Redesigning a minibinder against a Crp-type helix-turn-helix protein

The surface this binder covers is a patchwork of helices and loops, with nonpolar side chains, charged groups and exposed backbone. It belongs to our target, an HTH Crp-type domain-containing protein from Xanthomonadaceae. The 91-residue binder meets it with its first two helices. Every structure here is a prediction, and every verdict on binding is drawn from those models rather than measured.

Target: MTPMLDPDLASPLDGQNVLISFTLNRYIIDHLSRAMRHFDLDMESVLVWSLLAQLNVAHLITPGSCPDSVLDENGRLLKDGQEMRPLRLRDLSQISLLPRETVRRKLVKLEARGLVCRSGEGWTMERLQVDDKVRLFIQEQAQRAEAISKELSRILRCDGQPHS

Starting binder: MSGEGYTQNEVFLEWLFLYNFYGPFLQEVKEAAKGNPELEAEVEEIISMMGEASELMVKGLQEDSDELKKKAYELLKEIKRKLQELEKKVS

Predicted structure:
């Protein structure tokens, strides 16, 4: 039911699909392994936390907008008057494809770690808990994502037409 | 899970695709559109539509509403068409 990727994008990938897949999988494995070790979380907890954080602020972050539009004077997410939209246990279960009881256990574990908090009948990421540990992880994540993006671009251009 | 509707995971993945794939392009076009009022208006319309799609997606999830999920998905498809047309125009 989800639409397939744009067919025009598939054309440059046909000749190098294995190399591209291997490169992107390296980043995925690296990122998830780092997150699990860095935060002492299992894979399902990382997924639940990431989905919650993304969706809590999905209404505020749009492509093409300046990131500063949602940052306060201290560089933390959410300016005055902006609020996260909490997600309920059922909501997270539906989008993650994990059973409700699994999600419940992960939320309780994440709450005990100070990474999420209850908000009314739902859950939000911890807004005020962007400490050095989280900041350092994000900074390194950005560097590694940029490195893989450069490698992918090189692979996609490698078909004999370098620009000089 | 409904056998005839869009699941929340499917709507989320389509939303994520547009943000990841077209986000950088849209930012570049927004910068390049400075000084061209017609192009600026087109870019701002697409940005506004993406915000609306995000609202519908989250609201559909929170309300467990097949109707809102369908609206979100259909809006995401319309945004994709507009982005593809914009890409051709500026290429």
């Amino acid at each position: 039911m989800t639409p397939m990727l744009d067919p025009d994008l598939a054309s440059p990938l046909d000749g190098q699909n294995v190399l591209i897949s291997f490169t992107l999988n390296r980043y995925i494995i690296d990122h998830l392994s780092r997150a699990m070790r860095h935060f002492d979380l299992d894979m399902e907890s990382v997924l639940v936390w990431s989905l919650l954080a993304q969706l809590n602020v999905a209404h505020l972050i749009t492509p093409g907008s300046c990131p500063d539009s949602v940052l306060d004077e201290n560089g933390r997410l959410l300016k005055d008057g902006q609020e996260m939209r909490p997600l309920r246990l059922r909501d997270l279960s539906q989008i993650s494809l994990l059973p409700r009881e699994t999600v419940r256990r992960k939320l309780v574990k994440l709450e005990a770690r100070g990474l999420v908090c209850r908000s009314g009948e739902g859950w939000t990421m911890e807004r005020l808990q962007v400490d050095d540990k989280v900041r350092l992880f994000i900074q390194e994540q950005a560097q590694r994502a940029e490195a893989i993006s450069k490698e992918l671009s090189r692979i996609l251009r490698c078909d004999g037409q370098p620009h000089s | 899970m409904s056998g005839e509707g869009y699941t929340q995971n499917e709507v989320f993945l389509e939303w994520l695709f547009l943000y990841n794939f077209y986000g950088p392009f849209l930012q570049e076009v927004k910068e390049a559109a400075k000084g061209n009022p017609e192009l600026e208006a087109e870019v701002e319309e697409i940005i506004s539509m993406m915000g609306e799609a995000s609202e519908l997606m989250v609201k559909g999830l929170q309300e467990d509403s097949d109707e809102l999920k369908k609206k979100a998905y259909e809006l995401l498809k319309e945004i994709k068409r507009k982005l593809q047309e914009l890409e051709k125009k500026v290429s």

All changes are made in the binder. Each variant is compared with the parent sequence, meaning the best design so far.

1. What does Lys30→Arg do in helix 1? Result: Predicted affinity is about the same, and the parent sequence stays. Arginine, another long hydrogen-bond donor, takes over lysine's bond to the backbone of target Gly64. Elsewhere, binder Ser54 loses its hydrogen bond to the backbone of target Ala58, at no apparent cost.

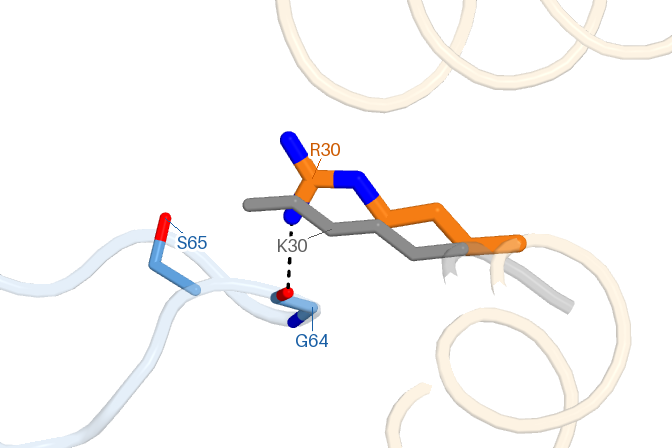
Lys30→Arg near target Gly64 and Ser65, with the old side chain gray, the new one orange and target residues blue. These views use one predicted model apiece and draw its polar contacts as dashes; some don't hold up in repeat predictions, and the text doesn't count them.

2. How does Lys30→Leu + Leu61→His fare, with one change in each helix? Result: It is predicted to destabilize the complex and is dropped. No reliable binding arrangement emerges. Leucine's side chain cannot supply the hydrogen bond to target Gly64, while histidine brings a polar ring to where binder Leu61 met target Leu87, Asp91 and Ile95. Either could be responsible.

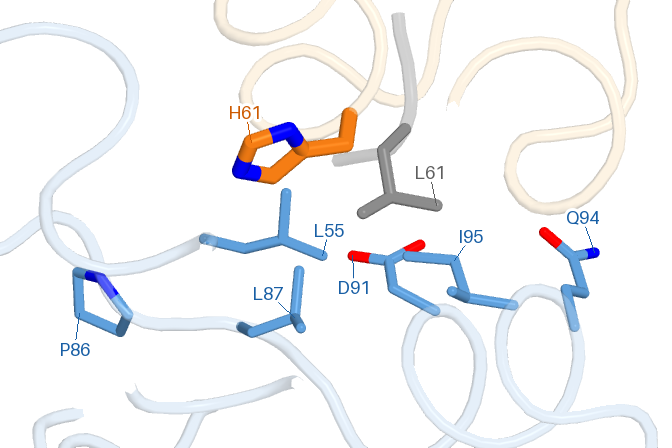
Leu61→His among target Leu55, Leu87, Asp91 and Ile95.

3. What follows from Tyr19→Ala in helix 1? Result: A predicted loss, so tyrosine stays. In the parent sequence it hydrogen-bonds to the backbone of target Ile61 and lies against target Thr62 and Pro63. With alanine, the binder's placement becomes uncertain, plausibly because a methyl group replaces neither the ring's surface nor its hydroxyl.

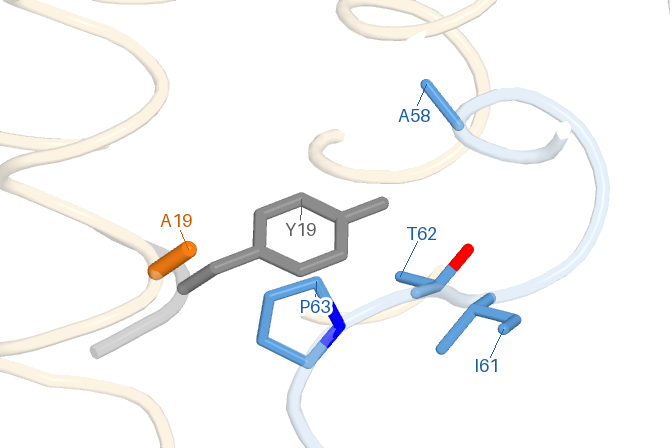
Tyr19→Ala beside target Ile61, Thr62 and Pro63.

4. Does Gln8→Asn, early in helix 1, make a difference? Result: Predicted affinity holds level, and the change is not adopted. The shorter amide trades contact with target Ile95 for a hydrogen bond to target Gln94. The binder also shifts, and its Ser54 loses the bond to target Ala58, so the effects may cancel.

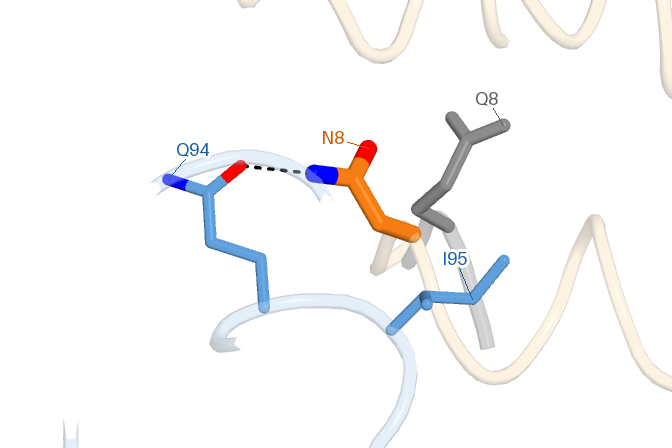
Gln8→Asn beside target Gln94 and Ile95.

5. What about Glu55→Tyr + Glu63→Ala in helix 2? Result: The pair is predicted to impair binding and is discarded. The model cannot place this variant with confidence. Binder Glu55 touched target His59 and formed a salt bridge with target Arg85, whereas binder Glu63 had no persistent contact. The lost bridge is the likelier cause, though the changes are not separated here.

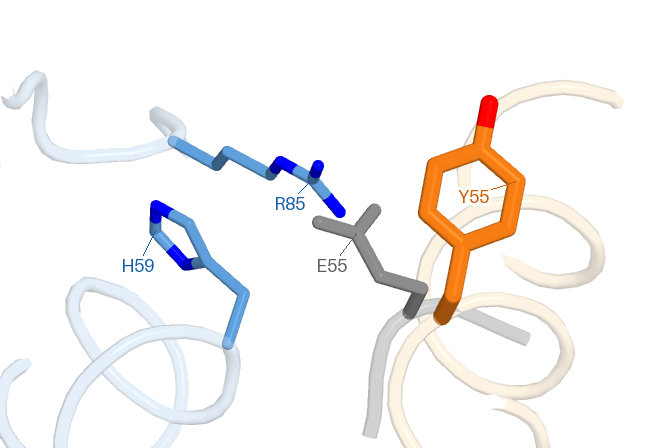
Glu55→Tyr near target His59 and Arg85.

6. Where does Asn9→Arg in helix 1 leave us? Result: Predicted affinity is essentially unchanged, and the parent sequence stands. Like asparagine, arginine hydrogen-bonds to the backbone of target Ile95 and rests against target Leu97. Its extra length and charge find no new partner.

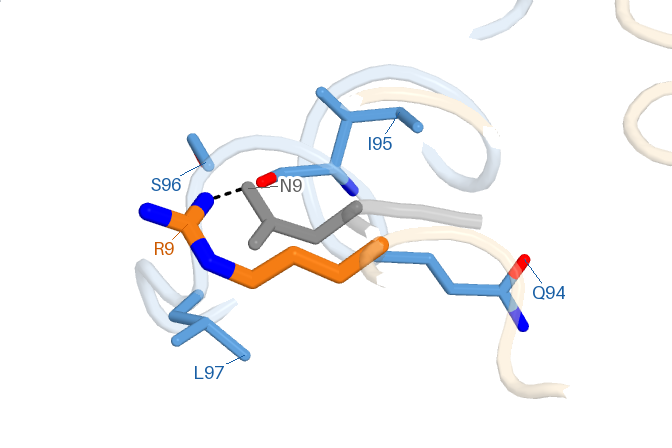
Asn9→Arg beside target Ile95, Ser96 and Leu97.

7. What happens with Gln8→Asn + Gly51→Lys? Result: Predicted affinity rises, and this becomes the parent sequence. Asn8 again bonds to target Gln94. In helix 2, lysine lies against target Thr62, which glycine hardly reached. Binder Tyr19 gains packing against target Ile61, while binder Ser54 loses its bond to target Ala58. Since Gln8→Asn alone was neutral, Lys51 seems to make the difference, at least alongside Asn8, perhaps by filling space and steadying the helix.

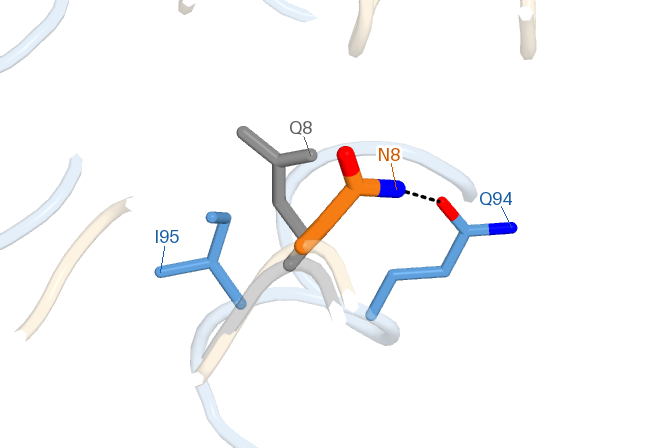
Gln8→Asn, one of this variant's two changes, near target Gln94 and Ile95.

8. How does the complex respond to Phe25→Trp in helix 1? Result: Predicted binding is much as before, so phenylalanine stays. Neither ring makes lasting contact with the target, which probably leaves the larger one nothing to contribute.

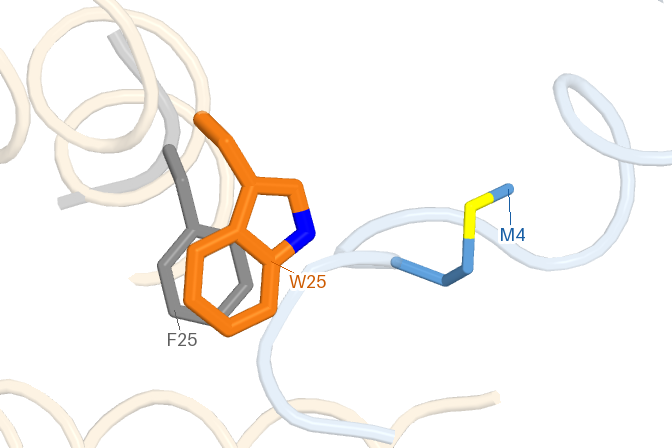
Phe25→Trp with target Met4.

9. What does Asp64→Glu do in the loop after helix 2? Result: There is no clear predicted gain or loss, and the change is left behind. Aspartate touches target Arg90; the longer glutamate keeps that contact and forms salt bridges with target Arg88 and Arg90. Exposed charges compete with water, which may be why the new pairing earns so little.

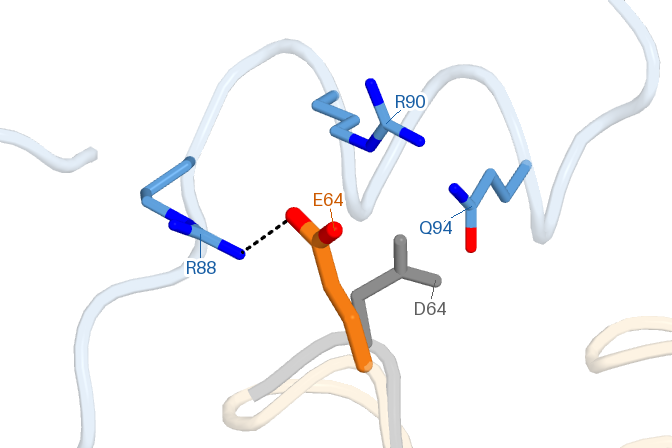
Asp64→Glu near target Arg88, Arg90 and Gln94.

10. Does Leu61→Ile in helix 2 matter? Result: It is predicted to stabilize the complex and is carried forward. Leucine touched target Asp91 and Ile95, while isoleucine touches only Asp91. Nearby, however, binder Asn8 settles against target Gln94, and binder Asn9 against target Ile95. Branching closer to the backbone may let these neighbours fit more snugly.

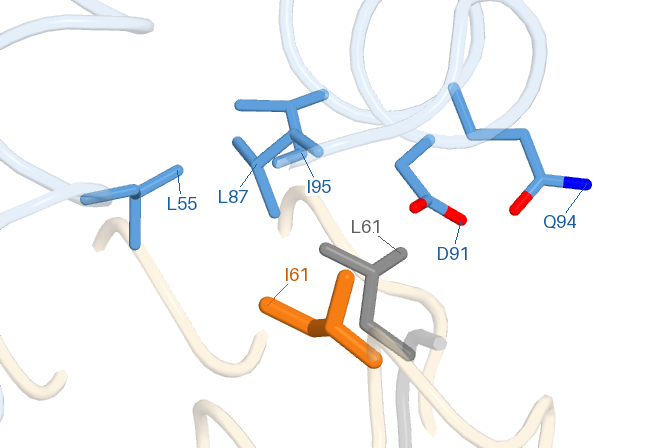
Leu61→Ile among target Leu87, Asp91, Gln94 and Ile95.

11. What comes of Gly23→Lys + Gln62→Lys, in helices 1 and 2? Result: Predicted affinity falls sharply, and the variant is rejected. No dependable arrangement is found. Binder Gly23 only grazed target Pro63, and lysine may not fit there. Binder Gln62 lay against target Arg85 and bonded to the backbone of target Pro86, so a positive charge there risks repulsion. We cannot apportion the blame.

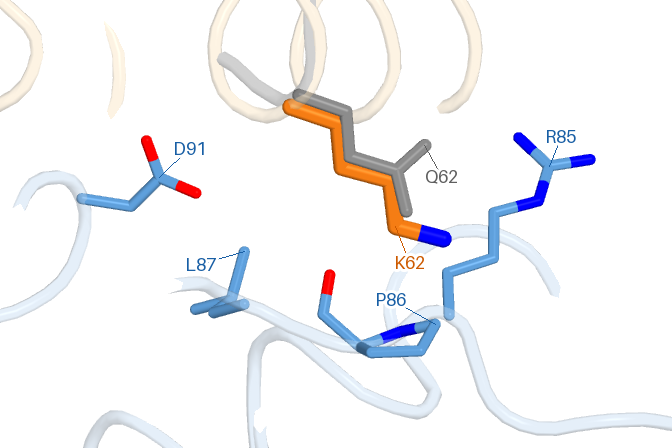
Gln62→Lys near target Arg85, Pro86 and Leu87, with the variant laid onto the earlier design's pose.

12. How does Asn8→Thr + Phe21→Ser, both in helix 1, compare? Result: Predicted affinity is lower, and neither change is kept. Threonine preserves the hydrogen bond to target Gln94 and the packing against target Gln94 and Ile95. Binder position 21 has no steady partner before or after. The contacts do not explain this loss.

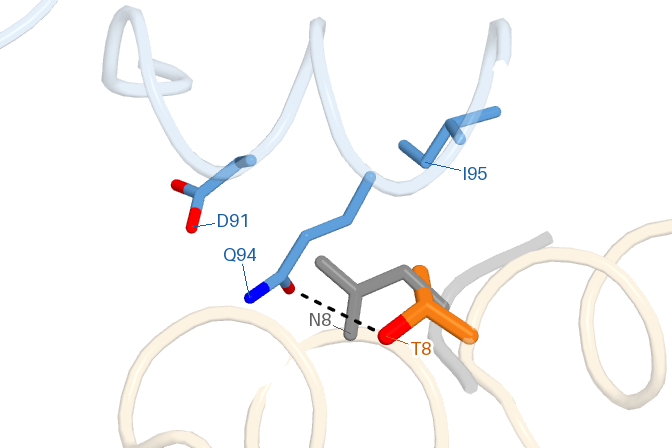
Asn8→Thr near target Asp91, Gln94 and Ile95.

13. What does Asn9→Arg do in the present parent sequence? Result: It is predicted to improve binding and is adopted. Both residues bond to the backbone of target Ile95 and touch target Ile95 and Leu97. The differences lie elsewhere: binder Lys30 recovers its bond to the backbone of target Gly64, binder Ile61 gains a backbone hydrogen bond to target Arg88, and binder Gln27 slips away from Gly64. This change was neutral in variant 6, so its value seems to depend on the surrounding sequence.

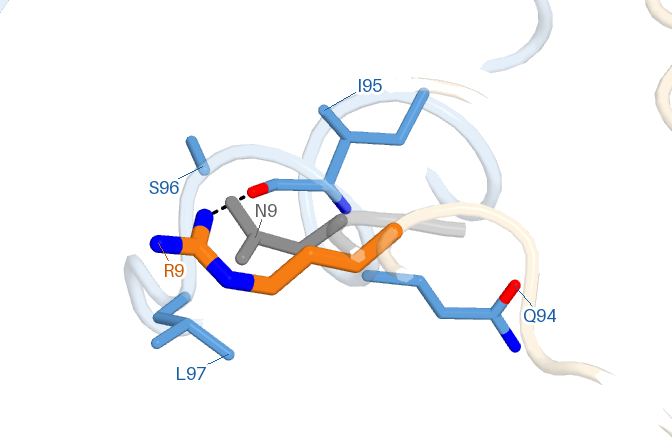
Asn9→Arg near target Gln94, Ile95 and Leu97.

14. What is the effect of Met1→Asn at the binder's N-terminus? Result: Predicted affinity stays level, and methionine remains. Neither side chain has a regular partner on the target. Binder Tyr19 loses contact with target Thr62, without evident consequence.

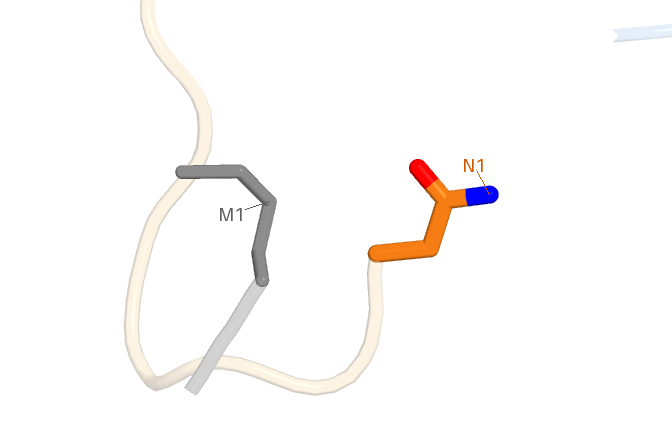
Met1→Asn, with no target residue close enough to be drawn.

15. And Phe21→Arg + Ile61→Tyr? Result: A large predicted loss, so the parent sequence stands. Arginine gives up the contact that binder Phe21 now makes with target Pro3. Tyrosine reaches target Leu55, Leu87 and Ile95, but loses isoleucine's contact with target Asp91 and backbone bond to target Arg88. Binder Tyr19 also gains contact with target Ile61. The new ring may be too bulky, although both variants that remove Phe21 fare poorly, so either change could matter.

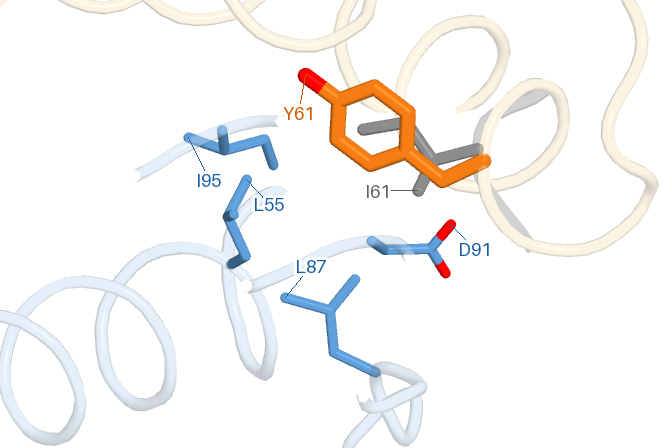
Ile61→Tyr among target Leu55, Leu87, Asp91 and Ile95.

16. What does Gln27→Asp do in helix 1? Result: A predicted gain, making this the new parent sequence. Glutamine only brushed target Gly64, whereas aspartate hydrogen-bonds to its backbone. Binder Leu26 now meets target Pro63, and binder Tyr19 meets target Ile61. A short hydrogen-bond acceptor may hold this target loop closer to the helix.

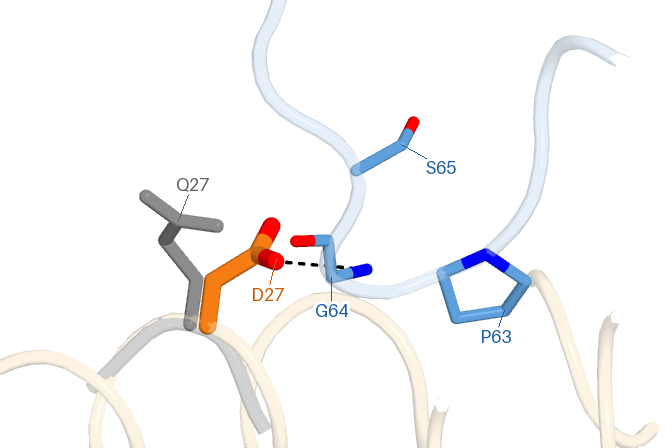
Gln27→Asp beside target Pro63, Gly64 and Ser65.

17. How does Met50→Ser in helix 2 turn out? Result: Predicted affinity is about equal, and methionine is retained. Serine still touches target Pro63, but binder Leu26 loses that proline and binder Asp27 loses its bond to target Gly64. New contacts from binder Tyr22 and Glu87 to target Met4 may compensate.

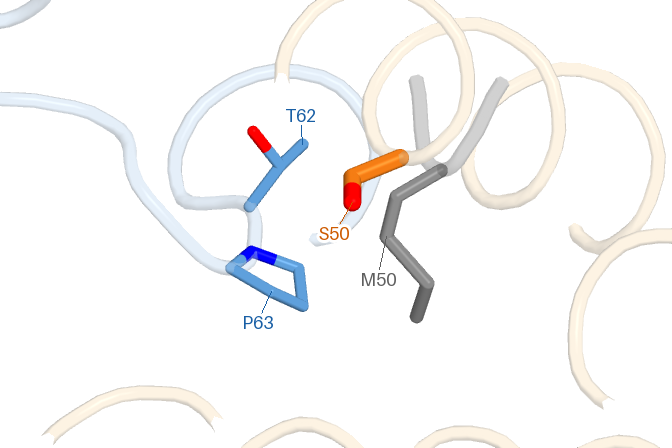
Met50→Ser beside target Thr62 and Pro63.

18. What happens with Glu55→Ser in helix 2? Result: It is predicted to impair binding, so glutamate stays. Serine hydrogen-bonds to target Arg85 through both side chain and backbone, but the salt bridge is gone. Binder Trp15, Tyr19 and Ile47 also lose contact with target Gln54, Ile61 and Gly64, respectively. Together with variant 5, this suggests that the negative charge matters.

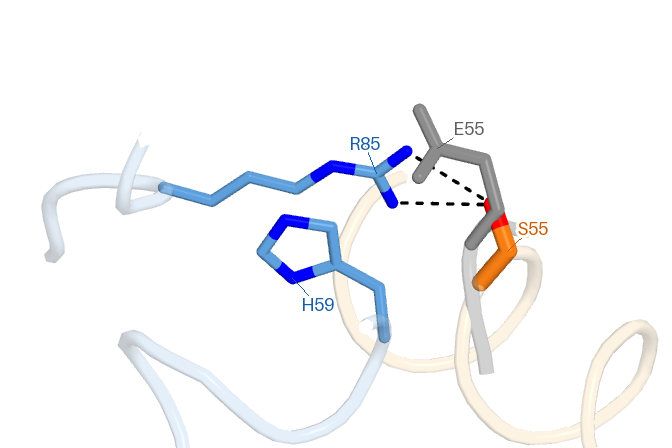
Glu55→Ser near target His59 and Arg85.

The best design is variant 16, carrying Gln8→Asn + Asn9→Arg + Gln27→Asp + Gly51→Lys + Leu61→Ile. Its predicted affinity is far higher than the starting binder's, and its interface is modelled with confidence.

Final binder: MSGEGYTNREVFLEWLFLYNFYGPFLDEVKEAAKGNPELEAEVEEIISMMKEASELMVKGIQEDSDELKKKAYELLKEIKRKLQELEKKVS

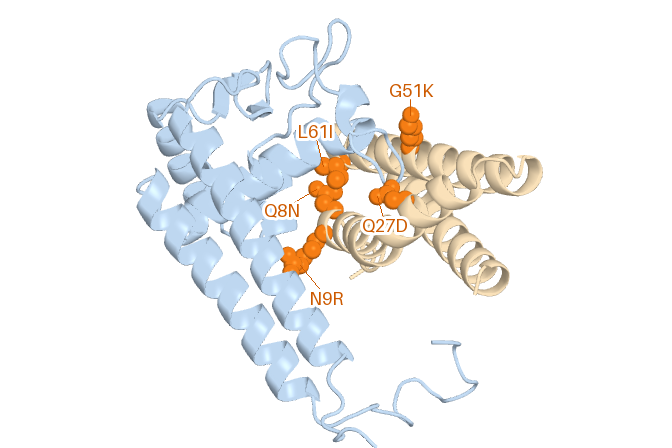
The whole final complex, with the target pale blue, the binder pale orange and side chains that differ from the start as orange spheres.

So what does this target want? Along its loop from Ile61 to Gly64, the predictions favor a large aromatic at binder position 19, a short acceptor such as Asp27, a long donor such as lysine or arginine at 30, and a side chain like Lys51 that reaches target Thr62. Around target Gln94 to Leu97, they favor hydrogen-bonding residues at binder positions 8 and 9, with Arg9 helping only in the later sequence. Binder Phe12 and Trp15 cover the neighbouring helical surface, though neither was varied.

Near target Arg85 to Asp91, the predictions favor an acid at binder position 55 and a compact, branched hydrophobe at 61, with Gln62 retained to bond to the target's backbone. They argue against shrinking binder Tyr19 or neutralizing binder Glu55. Less certainly, because the evidence comes from paired changes, they disfavor rings at binder position 61, leucine at 30, lysine at 23 or 62, and the removal of Phe21.